Mutating a helical minibinder against TsaB

The surface this binder covers is mostly helical, a strip of small and aliphatic side chains bordered by an arginine, a tyrosine, a histidine and a neighbouring loop. It belongs to bacterial TsaB, the dimerization subunit of the tRNA threonylcarbamoyltransferase complex. The binder has 63 residues and meets it with two helices joined by a loop. All structures here are modelled, and every verdict on binding is a prediction from those models, not a measurement.

Target sequence: MILTIRTDKPESEIGLFDSHTKVAYQSWYAHRQLAETIHHRISIILEDNNKTLGDISGIVVYKGPGSFTGLRIGMSVANALAYSMDVPIVAQSGADWTGKGIDALQNGQNENSITPEYGSAANITKPRK

Starting binder: NRDRRARERGRADKKIAERLKRVAERFVDRLFEDDEDDDDDERRLVMRALKSVIRWIVRQLAQ

Predicted structure:
């Protein structure tokens, strides 16, 4: 299963995909409650589909543009999930971000960790180690 | 030998949780590296979300 996460605006979205087939989808009005609700929503979508964290094989995250706070929360959660489960993670933008992300994962791409696009290159230390 | 493996698994789980916490804190530091405005409140919010997710992940791995 591929987990997708999008948190660029007050209404946040998560999805579960079997390859390119959307198996489950949830959206909720998270607004200022995103930090408290996102992990619970991920737990619910997995449980409702008889899945566990161990069933996740990759993560696609929407990287922006959008709310910096929302994007940072979503990316932090996604980075922690990918690292803890040792699964690949990719970030995408644009209208077909889920499809592009699933293609990237199927091609063996892994960004290892992700950051939002602000239009400036941060001093990013390599995360290998 | 069998008791040894059970103890080793328990230590490995704690080691993974500590490593996850350190890595997660580094991810947060990078996310706020370029933002000069209102970082303290946003950083605390992101850290709260991350701590909640890590706690949930650790519970799932212990099962």
């Amino acid at each position: 299963m591929i987990l997708t996460i999008r948190t660029d605006k007050p209404e946040s979205e998560i999805g579960l995909f079997d390859s390119h087939t959307k198996v489950a989808y949830q959206s909720w009005y998270a607004h200022r409650q995103l930090a408290e609700t996102i992990h619970h929503r991920i737990s619910i979508i997995l449980e409702d589909n008889n899945k566990t964290l161990g069933d996740i094989s990759g993560i696609v995250v929407y990287k922006g543009p959008g709310s910096f706070t929302g994007l940072r929360i979503g990316m932090s959660v996604a980075n922690a999930l990918a690292y803890s489960m040792d699964v690949p993670i990719v970030a995408q933008s644009g209208a077909d971000w889920t499809g592009k992300g699933i293609d990237a994962l199927q091609n063996g791409q892994n960004e290892n960790s992700i950051t939002p696009e602000y239009g400036s290159a941060a001093n990013i230390t390599k995360p290998r180690k | 030998n069998r008791d040894r493996r059970a103890r080793e698994r328990g230590r490995a789980d704690k080691k993974i949780a500590e490593r996850l916490k350190r890595v997660a804190e580094r991810f947060v530091d990078r996310l706020f590296e370029d933002d000069e405005d209102d970082d303290d409140d946003e950083r605390r919010l992101v850290m709260r979300a991350l701590k909640s997710v890590i706690r949930w992940i650790v519970r799932q791995l212990a099962q």

Each step mutates the working design, meaning the best so far, and is compared with it.

Step 1 is D34G/S52N/V53I. Binder Asp34, in the loop, has no lasting contact. On helix 2, Ser52 rests on target His39, and Val53 on target His39 and Val77. The predicted effect on affinity is beneficial, and all three mutations carry forward. Ile53 additionally reaches target Leu81, Asn52 hydrogen bonds to the backbone of target Ala35, and Gly34 stays free. Fuller packing or the added bond could be responsible.

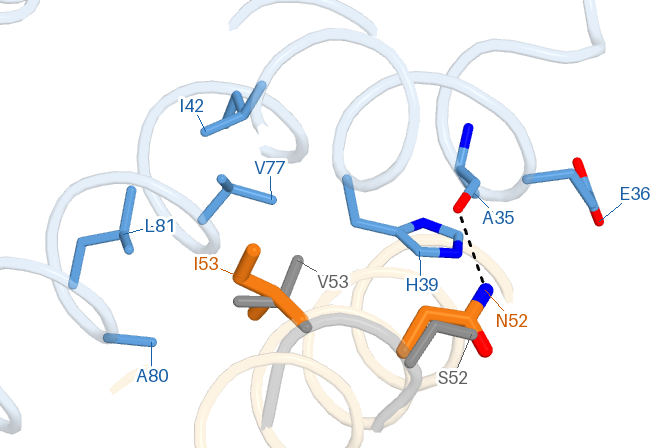
V53I and S52N near target Ala35, His39, Val77 and Leu81, with old side chains gray, new ones orange and target residues blue. Here and below, any dashes link polar atoms that lie close in one sampled model; the discussion ignores those that don't recur across predictions.

Step 2 is F32M/D35L/I53R. Binder Phe32 leans on target Arg72, Asp35 forms a salt bridge with it, and Ile53 sits against target His39, Val77 and Leu81. Following these mutations, predicted binding is greatly reduced. No reliable pose emerges, so contacts cannot explain it, though burying a charge at position 53 is a plausible cost.

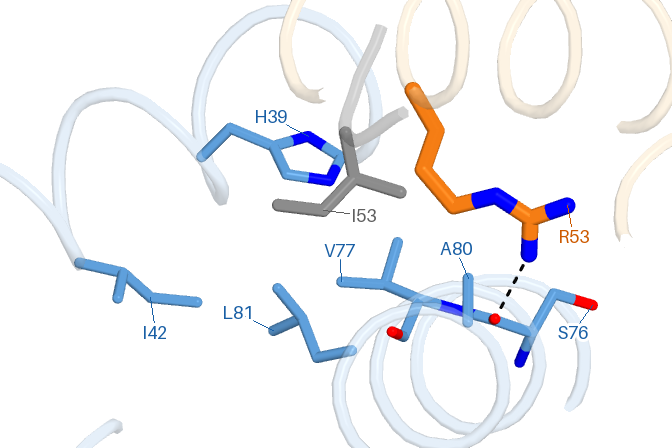
I53R beside target His39, Val77 and Leu81.

Step 3 is L31G/E42H/R48Y. Binder Leu31, on helix 1, lies against target Arg72, Met75 and Ser76, while Glu42 and Arg48 pair with target Arg72 and Glu36 respectively. Swapping these in is expected to leave a weaker binder. Gly31 loses contact and the pose shifts. His42 and Tyr48 still touch their partners, but without salt bridges. Both lost packing and lost charge pairing may contribute.

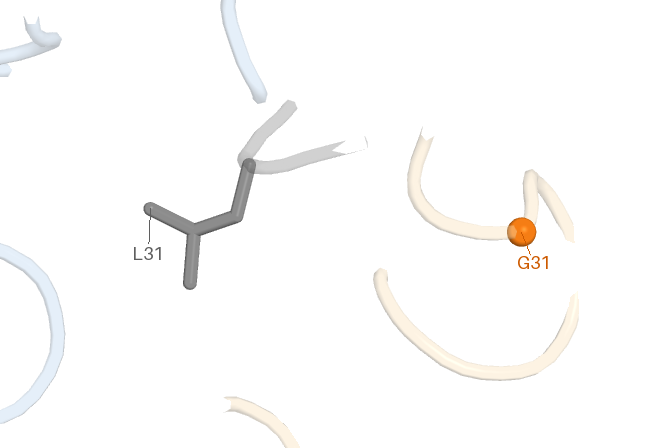
L31G, with the old binder laid onto the new pose.

Step 4 is L50A alone, at a helix 2 leucine that presses on target Ser76. Compared with the working design, it produces tighter predicted binding and is kept. Ala50 only grazes Ser76, but binder Val46 gains a backbone hydrogen bond to that serine, Ile54 meets target Ala80, and Arg19 hydrogen bonds to target Tyr83. Removing bulk probably lets the helices settle better.

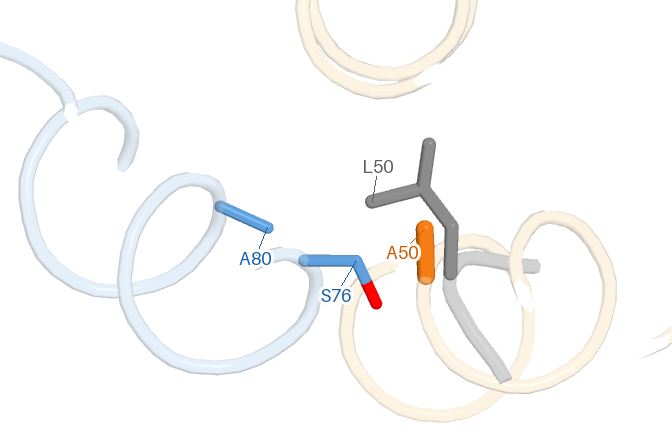
L50A opposite target Ser76 and Ala80.

Step 5 is L20F/F27Y/E42K. On helix 1, Leu20 covers target Tyr83 and Ser84, and Phe27 touches target Asn79, Tyr83 and Ser113. Binder Glu42 bonds to target Thr69 and Arg72. For this variant, predicted binding strength persists, and the working design stays. Phe20 keeps the leucine's partners, Tyr27 loses Tyr83, and Lys42 merely brushes Thr69. The Glu42 salt bridge looks dispensable, unless the other mutations compensate.

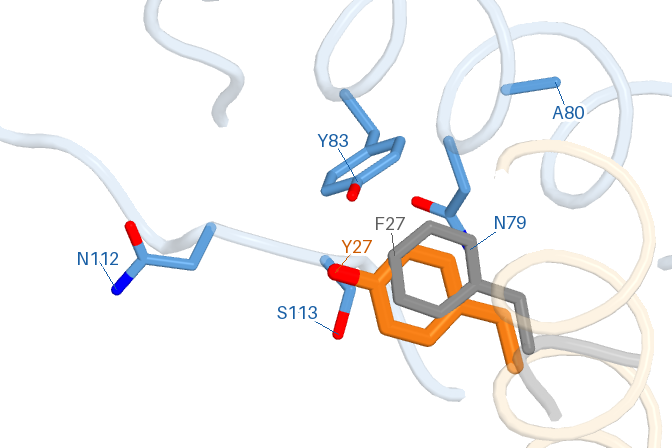
F27Y near target Asn79, Tyr83 and Ser113.

Step 6 is V28R/L31Q/G34Y. Binder Val28 skims target Ser76, Leu31 nestles against target Arg72, Met75 and Ser76, and Gly34 is free. The expected effect on affinity is strongly detrimental. Tyr34 reaches Arg72, but neither Arg28 nor Gln31 holds a contact, and helix 1 loses some grip on target Tyr83. Polar side chains likely suit this stretch poorly.

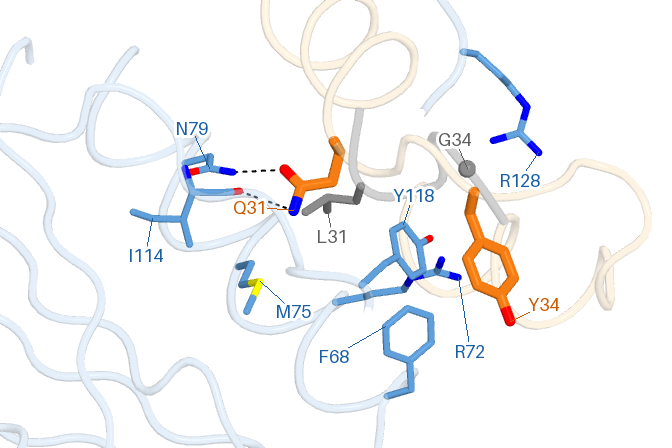
L31Q and G34Y with target Phe68, Arg72, Met75 and Tyr118.

Step 7 is R19K/F32V/L45F. Binder Arg19 hydrogen bonds to target Tyr83, Phe32 covers target Arg72, and Leu45 meets target Ala35 and Ile73. After these mutations, modelled binding is sharply reduced. Each replacement makes only glancing contact, and binder Leu31 no longer packs against Arg72. Keeping charge or hydrophobicity is apparently insufficient when shape changes.

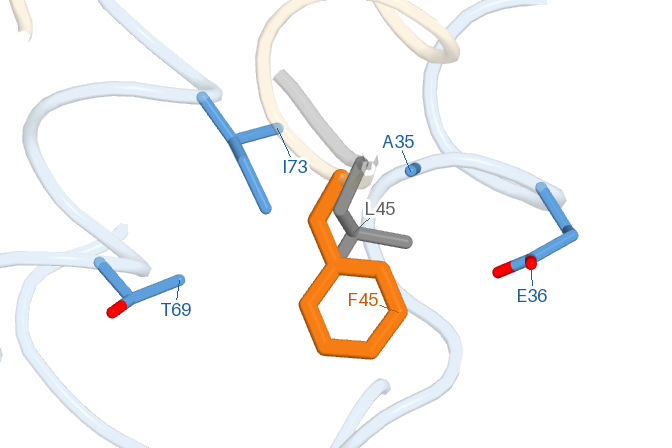
L45F near target Ala35, Thr69 and Ile73.

Step 8 is E36Q/A50E/N52R. The binder's Glu36 brushes target Thr125, Ala50 grazes target Ser76, and Asn52 engages target Ala35 and His39. Introducing these is predicted to give a weaker binder. Glu50 hydrogen bonds to Ser76, but the Val46 and Ile54 contacts gained in step 4 vanish, suggesting renewed crowding. Arg52 lies on target Glu36 and His39 without the bond to Ala35.

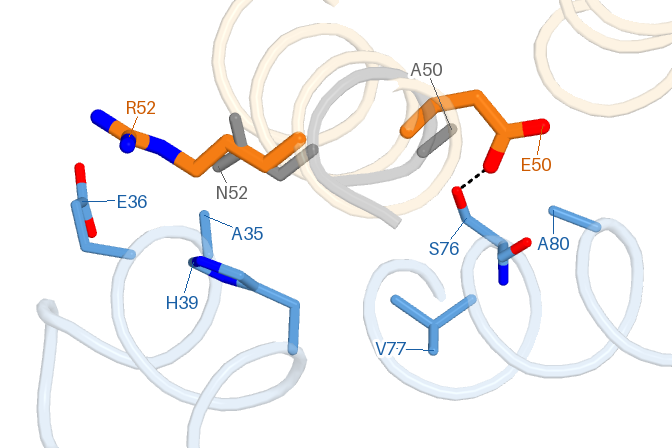
N52R and A50E with target Glu36, His39 and Ser76.

Step 9 is L20S/R30M/E36Q. Binder Leu20 sits on target Tyr83 and Ser84, while Arg30 and Glu36 lightly touch target Thr115 and Thr125 respectively. Against the working design, this produces much looser predicted binding. Ser20 and Gln36 hold no contact, and Met30 remains peripheral. Losing the leucine's packing seems the likeliest cost.

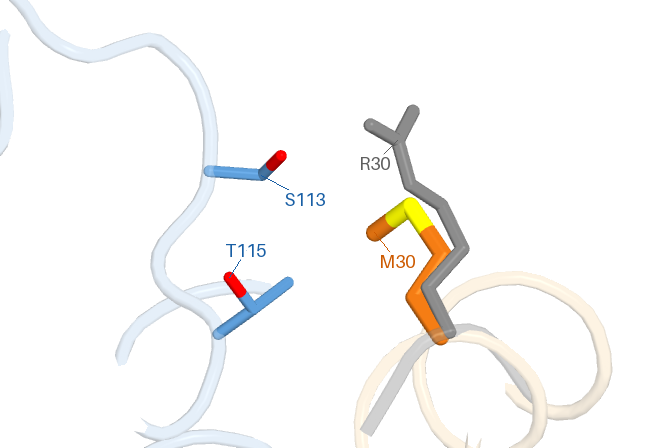
R30M beside target Ser113 and Thr115.

Step 10 is G34V/E36G/A49V. In the binder's loop, Gly34 is free and Glu36 skims target Thr125, while Ala49 on helix 2 abuts target Ala35. Here computed binding strength shrinks greatly. Val34 grazes target Pro116 and Ala122, and Gly36 is unengaged. Val49 adds target Ile73, yet hydrogen bonds to target Ser76 and Tyr83 disappear. The branched valine may prop the helix away, though the loop changes could also matter.

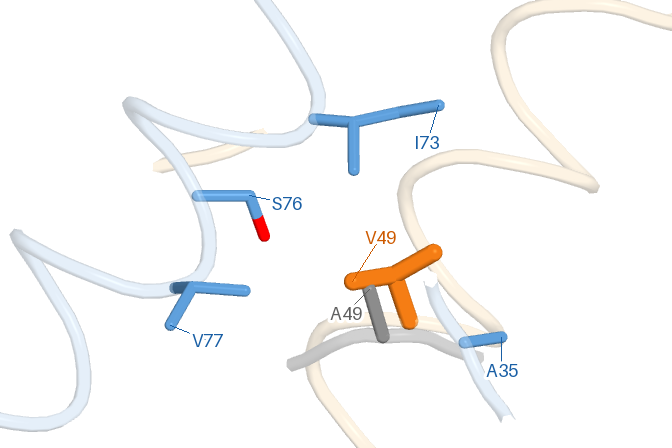
A49V among target Ala35, Ile73, Ser76 and Val77.

Step 11 is L20A alone, shortening the binder leucine that covers target Tyr83 and Ser84. The predicted effect on affinity is detrimental. Ala20 reaches neither residue, and no other contact changes. This isolates position 20, which apparently needs enough bulk to reach the tyrosine, as leucine and phenylalanine have and serine lacks.

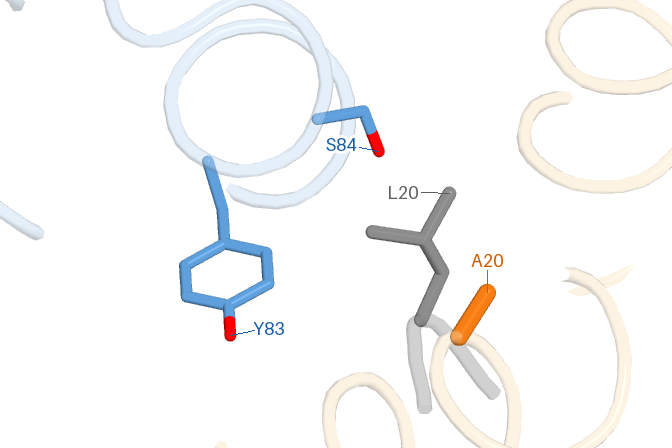
L20A opposite target Tyr83 and Ser84.

Step 12 is V23D/L31T/D37P. Binder Val23 touches target Tyr83, Leu31 contacts target Arg72, Met75 and Ser76, and Asp37 has no stable partner. With these mutations, predicted binding is greatly reduced. Asp23 adds a hydrogen bond to Tyr83, Thr31 keeps Arg72 and Ser76 but loses Met75, and Pro37 stays free. The new bond probably cannot repay partly burying a carboxylate and losing hydrophobic contact.

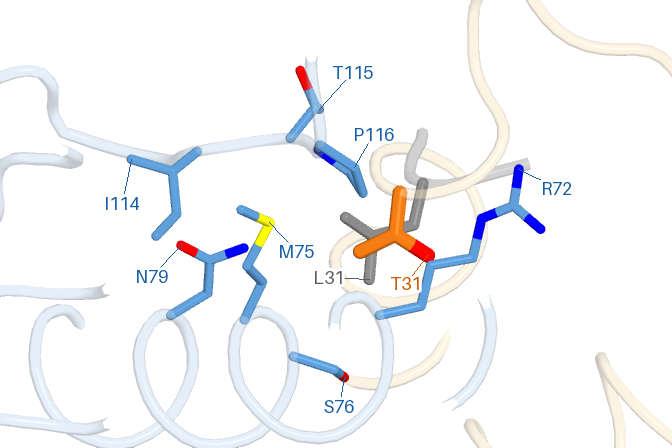
L31T near target Arg72, Met75 and Ser76.

Step 13 is L31W alone. Besides its packing, binder Leu31 makes a backbone hydrogen bond with target Arg72. Swapping in tryptophan is expected to leave a far weaker binder. Trp31 keeps the packing partners and adds target Pro116, but the backbone bond goes, as does the one between binder Val46 and target Ser76. Given the smaller replacements already tried, this site seems to need leucine's particular fit.

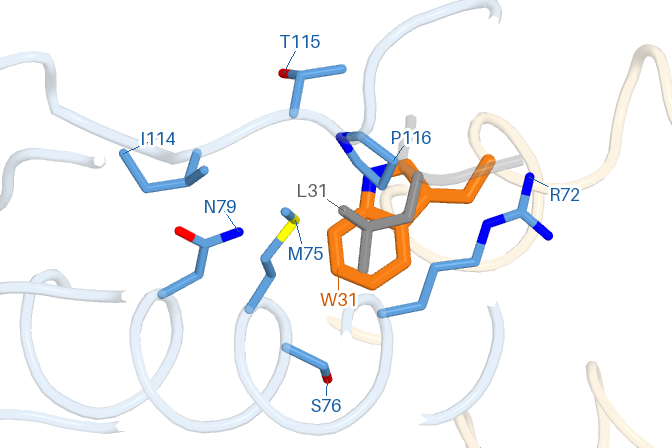
L31W with target Arg72, Met75, Ser76 and Pro116.

Step 14 is R19Q/L45K/Q60P. Binder Arg19 bonds to target Tyr83, Leu45 rests on target Ala35 and Ile73, and Gln60 on target Leu53. Relative to the working design, this produces looser modelled binding. Gln19 and Pro60 lose contact, and Lys45 only skims the surface near target Arg32. Charge repulsion there, or proline disturbing the helix end, may add to the cost.

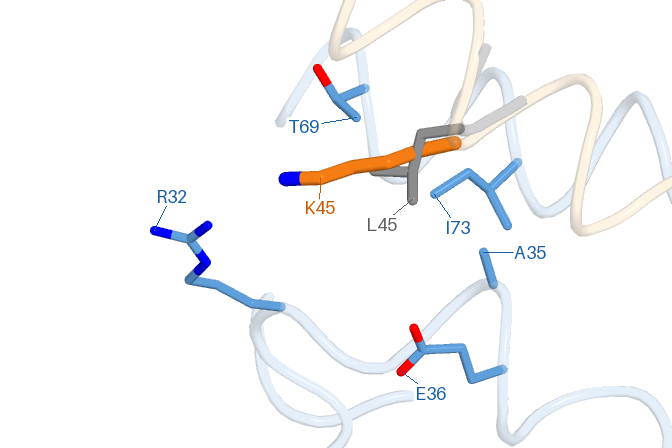
L45K near target Arg32, Ala35 and Ile73.

Step 15 is R30A/A49I/I54K. Binder Arg30 brushes target Thr115, Ala49 meets target Ala35, and Ile54 meets target Ala80. For this variant, predicted binding strength shrinks drastically. The model finds no dependable pose, so there are no contacts to interpret. Bulk at position 49, echoing step 10, and a charge facing Ala80 are both reasonable suspects.

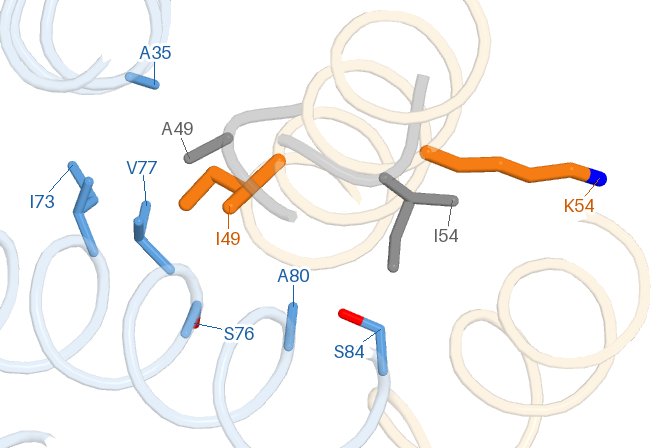
A49I and I54K with target Ala35, Ile73 and Ala80.

Step 16 is E36R/N52M/I54M. The binder's Glu36 grazes target Thr125, Asn52 bonds to target Ala35 and touches His39, and Ile54 sits on target Ala80. The computed effect on affinity is detrimental. Arg36 is free, Met54 retains Ala80, and Met52 lies on target Glu36 and His39. As in step 8, the Ala35 bond goes, along with binder Trp56's bond to target Ser43, which may explain the decline.

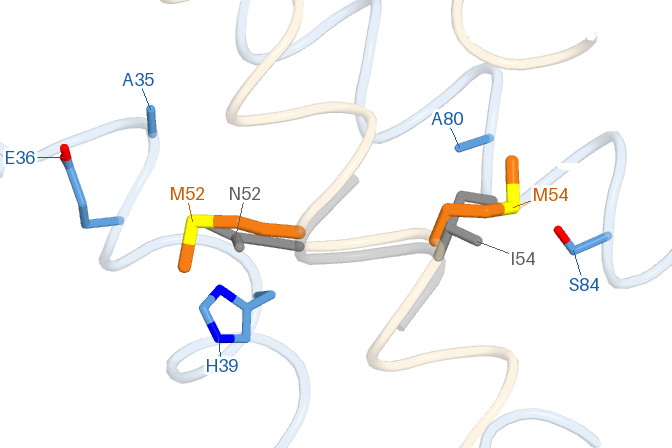
N52M and I54M with target Ala35, Glu36, His39 and Ala80.

Step 17 is F27Q/I54V/W56Y. Binder Phe27 touches target Asn79, Tyr83 and Ser113, Ile54 touches target Ala80, and Trp56 spans target Ile42, Ser43, Leu46 and Leu53. Following these mutations, predicted binding is enhanced, and all three join the working design. Gln27 hydrogen bonds to the backbone of Asn79 and Ala80, Val54 only brushes Ala80, and Tyr56 keeps packing against Ser43 and Leu53. The new bonds plausibly outweigh the lost packing, but no mutation is tested alone.

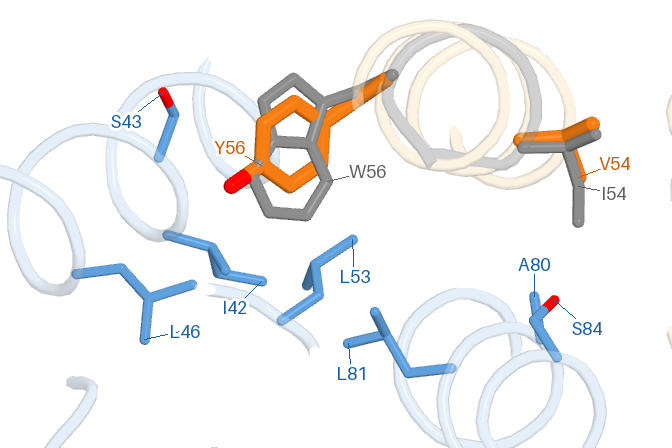
W56Y and I54V near target Ser43, Leu53 and Ala80.

Step 18 is R30Q/L45A/I57V. Binder Arg30 skims target Ser113 and Thr115, Leu45 now only grazes the area around target Ala35 and Ile73, and Ile57 contacts target Leu53, Leu81 and Ser84. Swapping these in is expected to leave an equally good binder, and they are not kept. Gln30 and Ala45 stay marginal. Val57 loses Leu81 while binder Val46 regains its bond to target Ser76, perhaps an even trade.

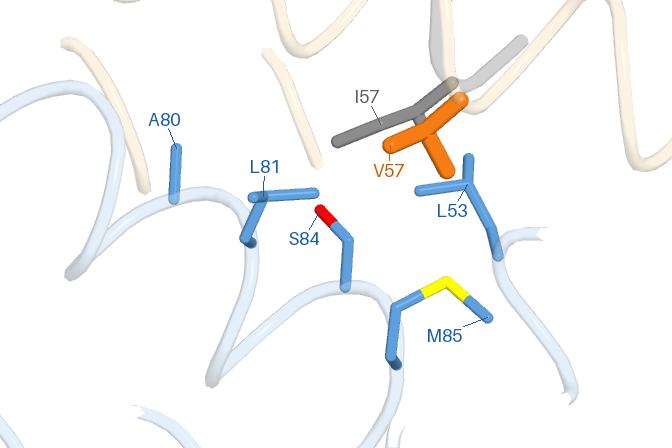
I57V among target Leu53, Leu81 and Ser84.

The best design overall comes from step 17. It carries F27Q/D34G/L50A/S52N/V53I/I54V/W56Y and is predicted to bind far better than the start, with a confidently modelled interface.

Final binder: NRDRRARERGRADKKIAERLKRVAERQVDRLFEGDEDDDDDERRLVMRAAKNIVRYIVRQLAQ

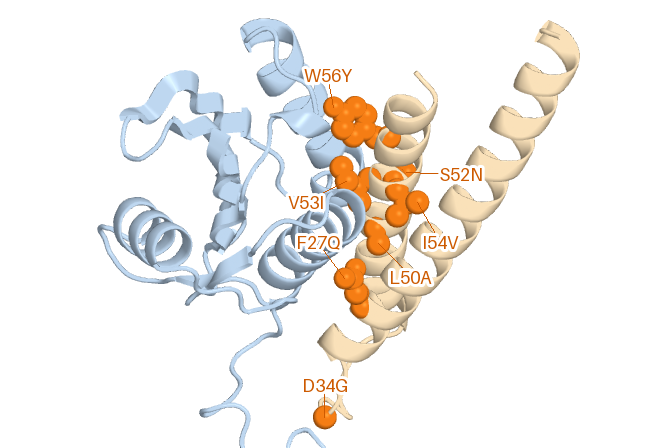
The final complex, with the target pale blue, the binder pale orange and side chains that differ from the start as orange spheres.

On helix 1, the predictions favor leucine at binder position 31, against target Arg72, Met75 and Ser76, and a sizeable hydrophobe at 20, against target Tyr83 and Ser84. On helix 2 they favor alanine at 50, opposite target Ser76. These preferences are the best supported, since single mutations test them.

More tentatively, they favor alanine at binder position 49, aliphatic side chains at 53, 54 and 57, and amides at 27 and 52 that can hydrogen bond to the target's backbone. The best model also keeps binder Phe32 and Asp35 on target Arg72, Arg19 and Val23 on target Tyr83, and an aromatic ring at 56 over target Ser43 and Leu53. The predictions argue against added bulk at binder positions 31, 49 and 50, against shrinking 20 or 31, and, from combined mutations only, against charges at 23, 50, 53 and 54.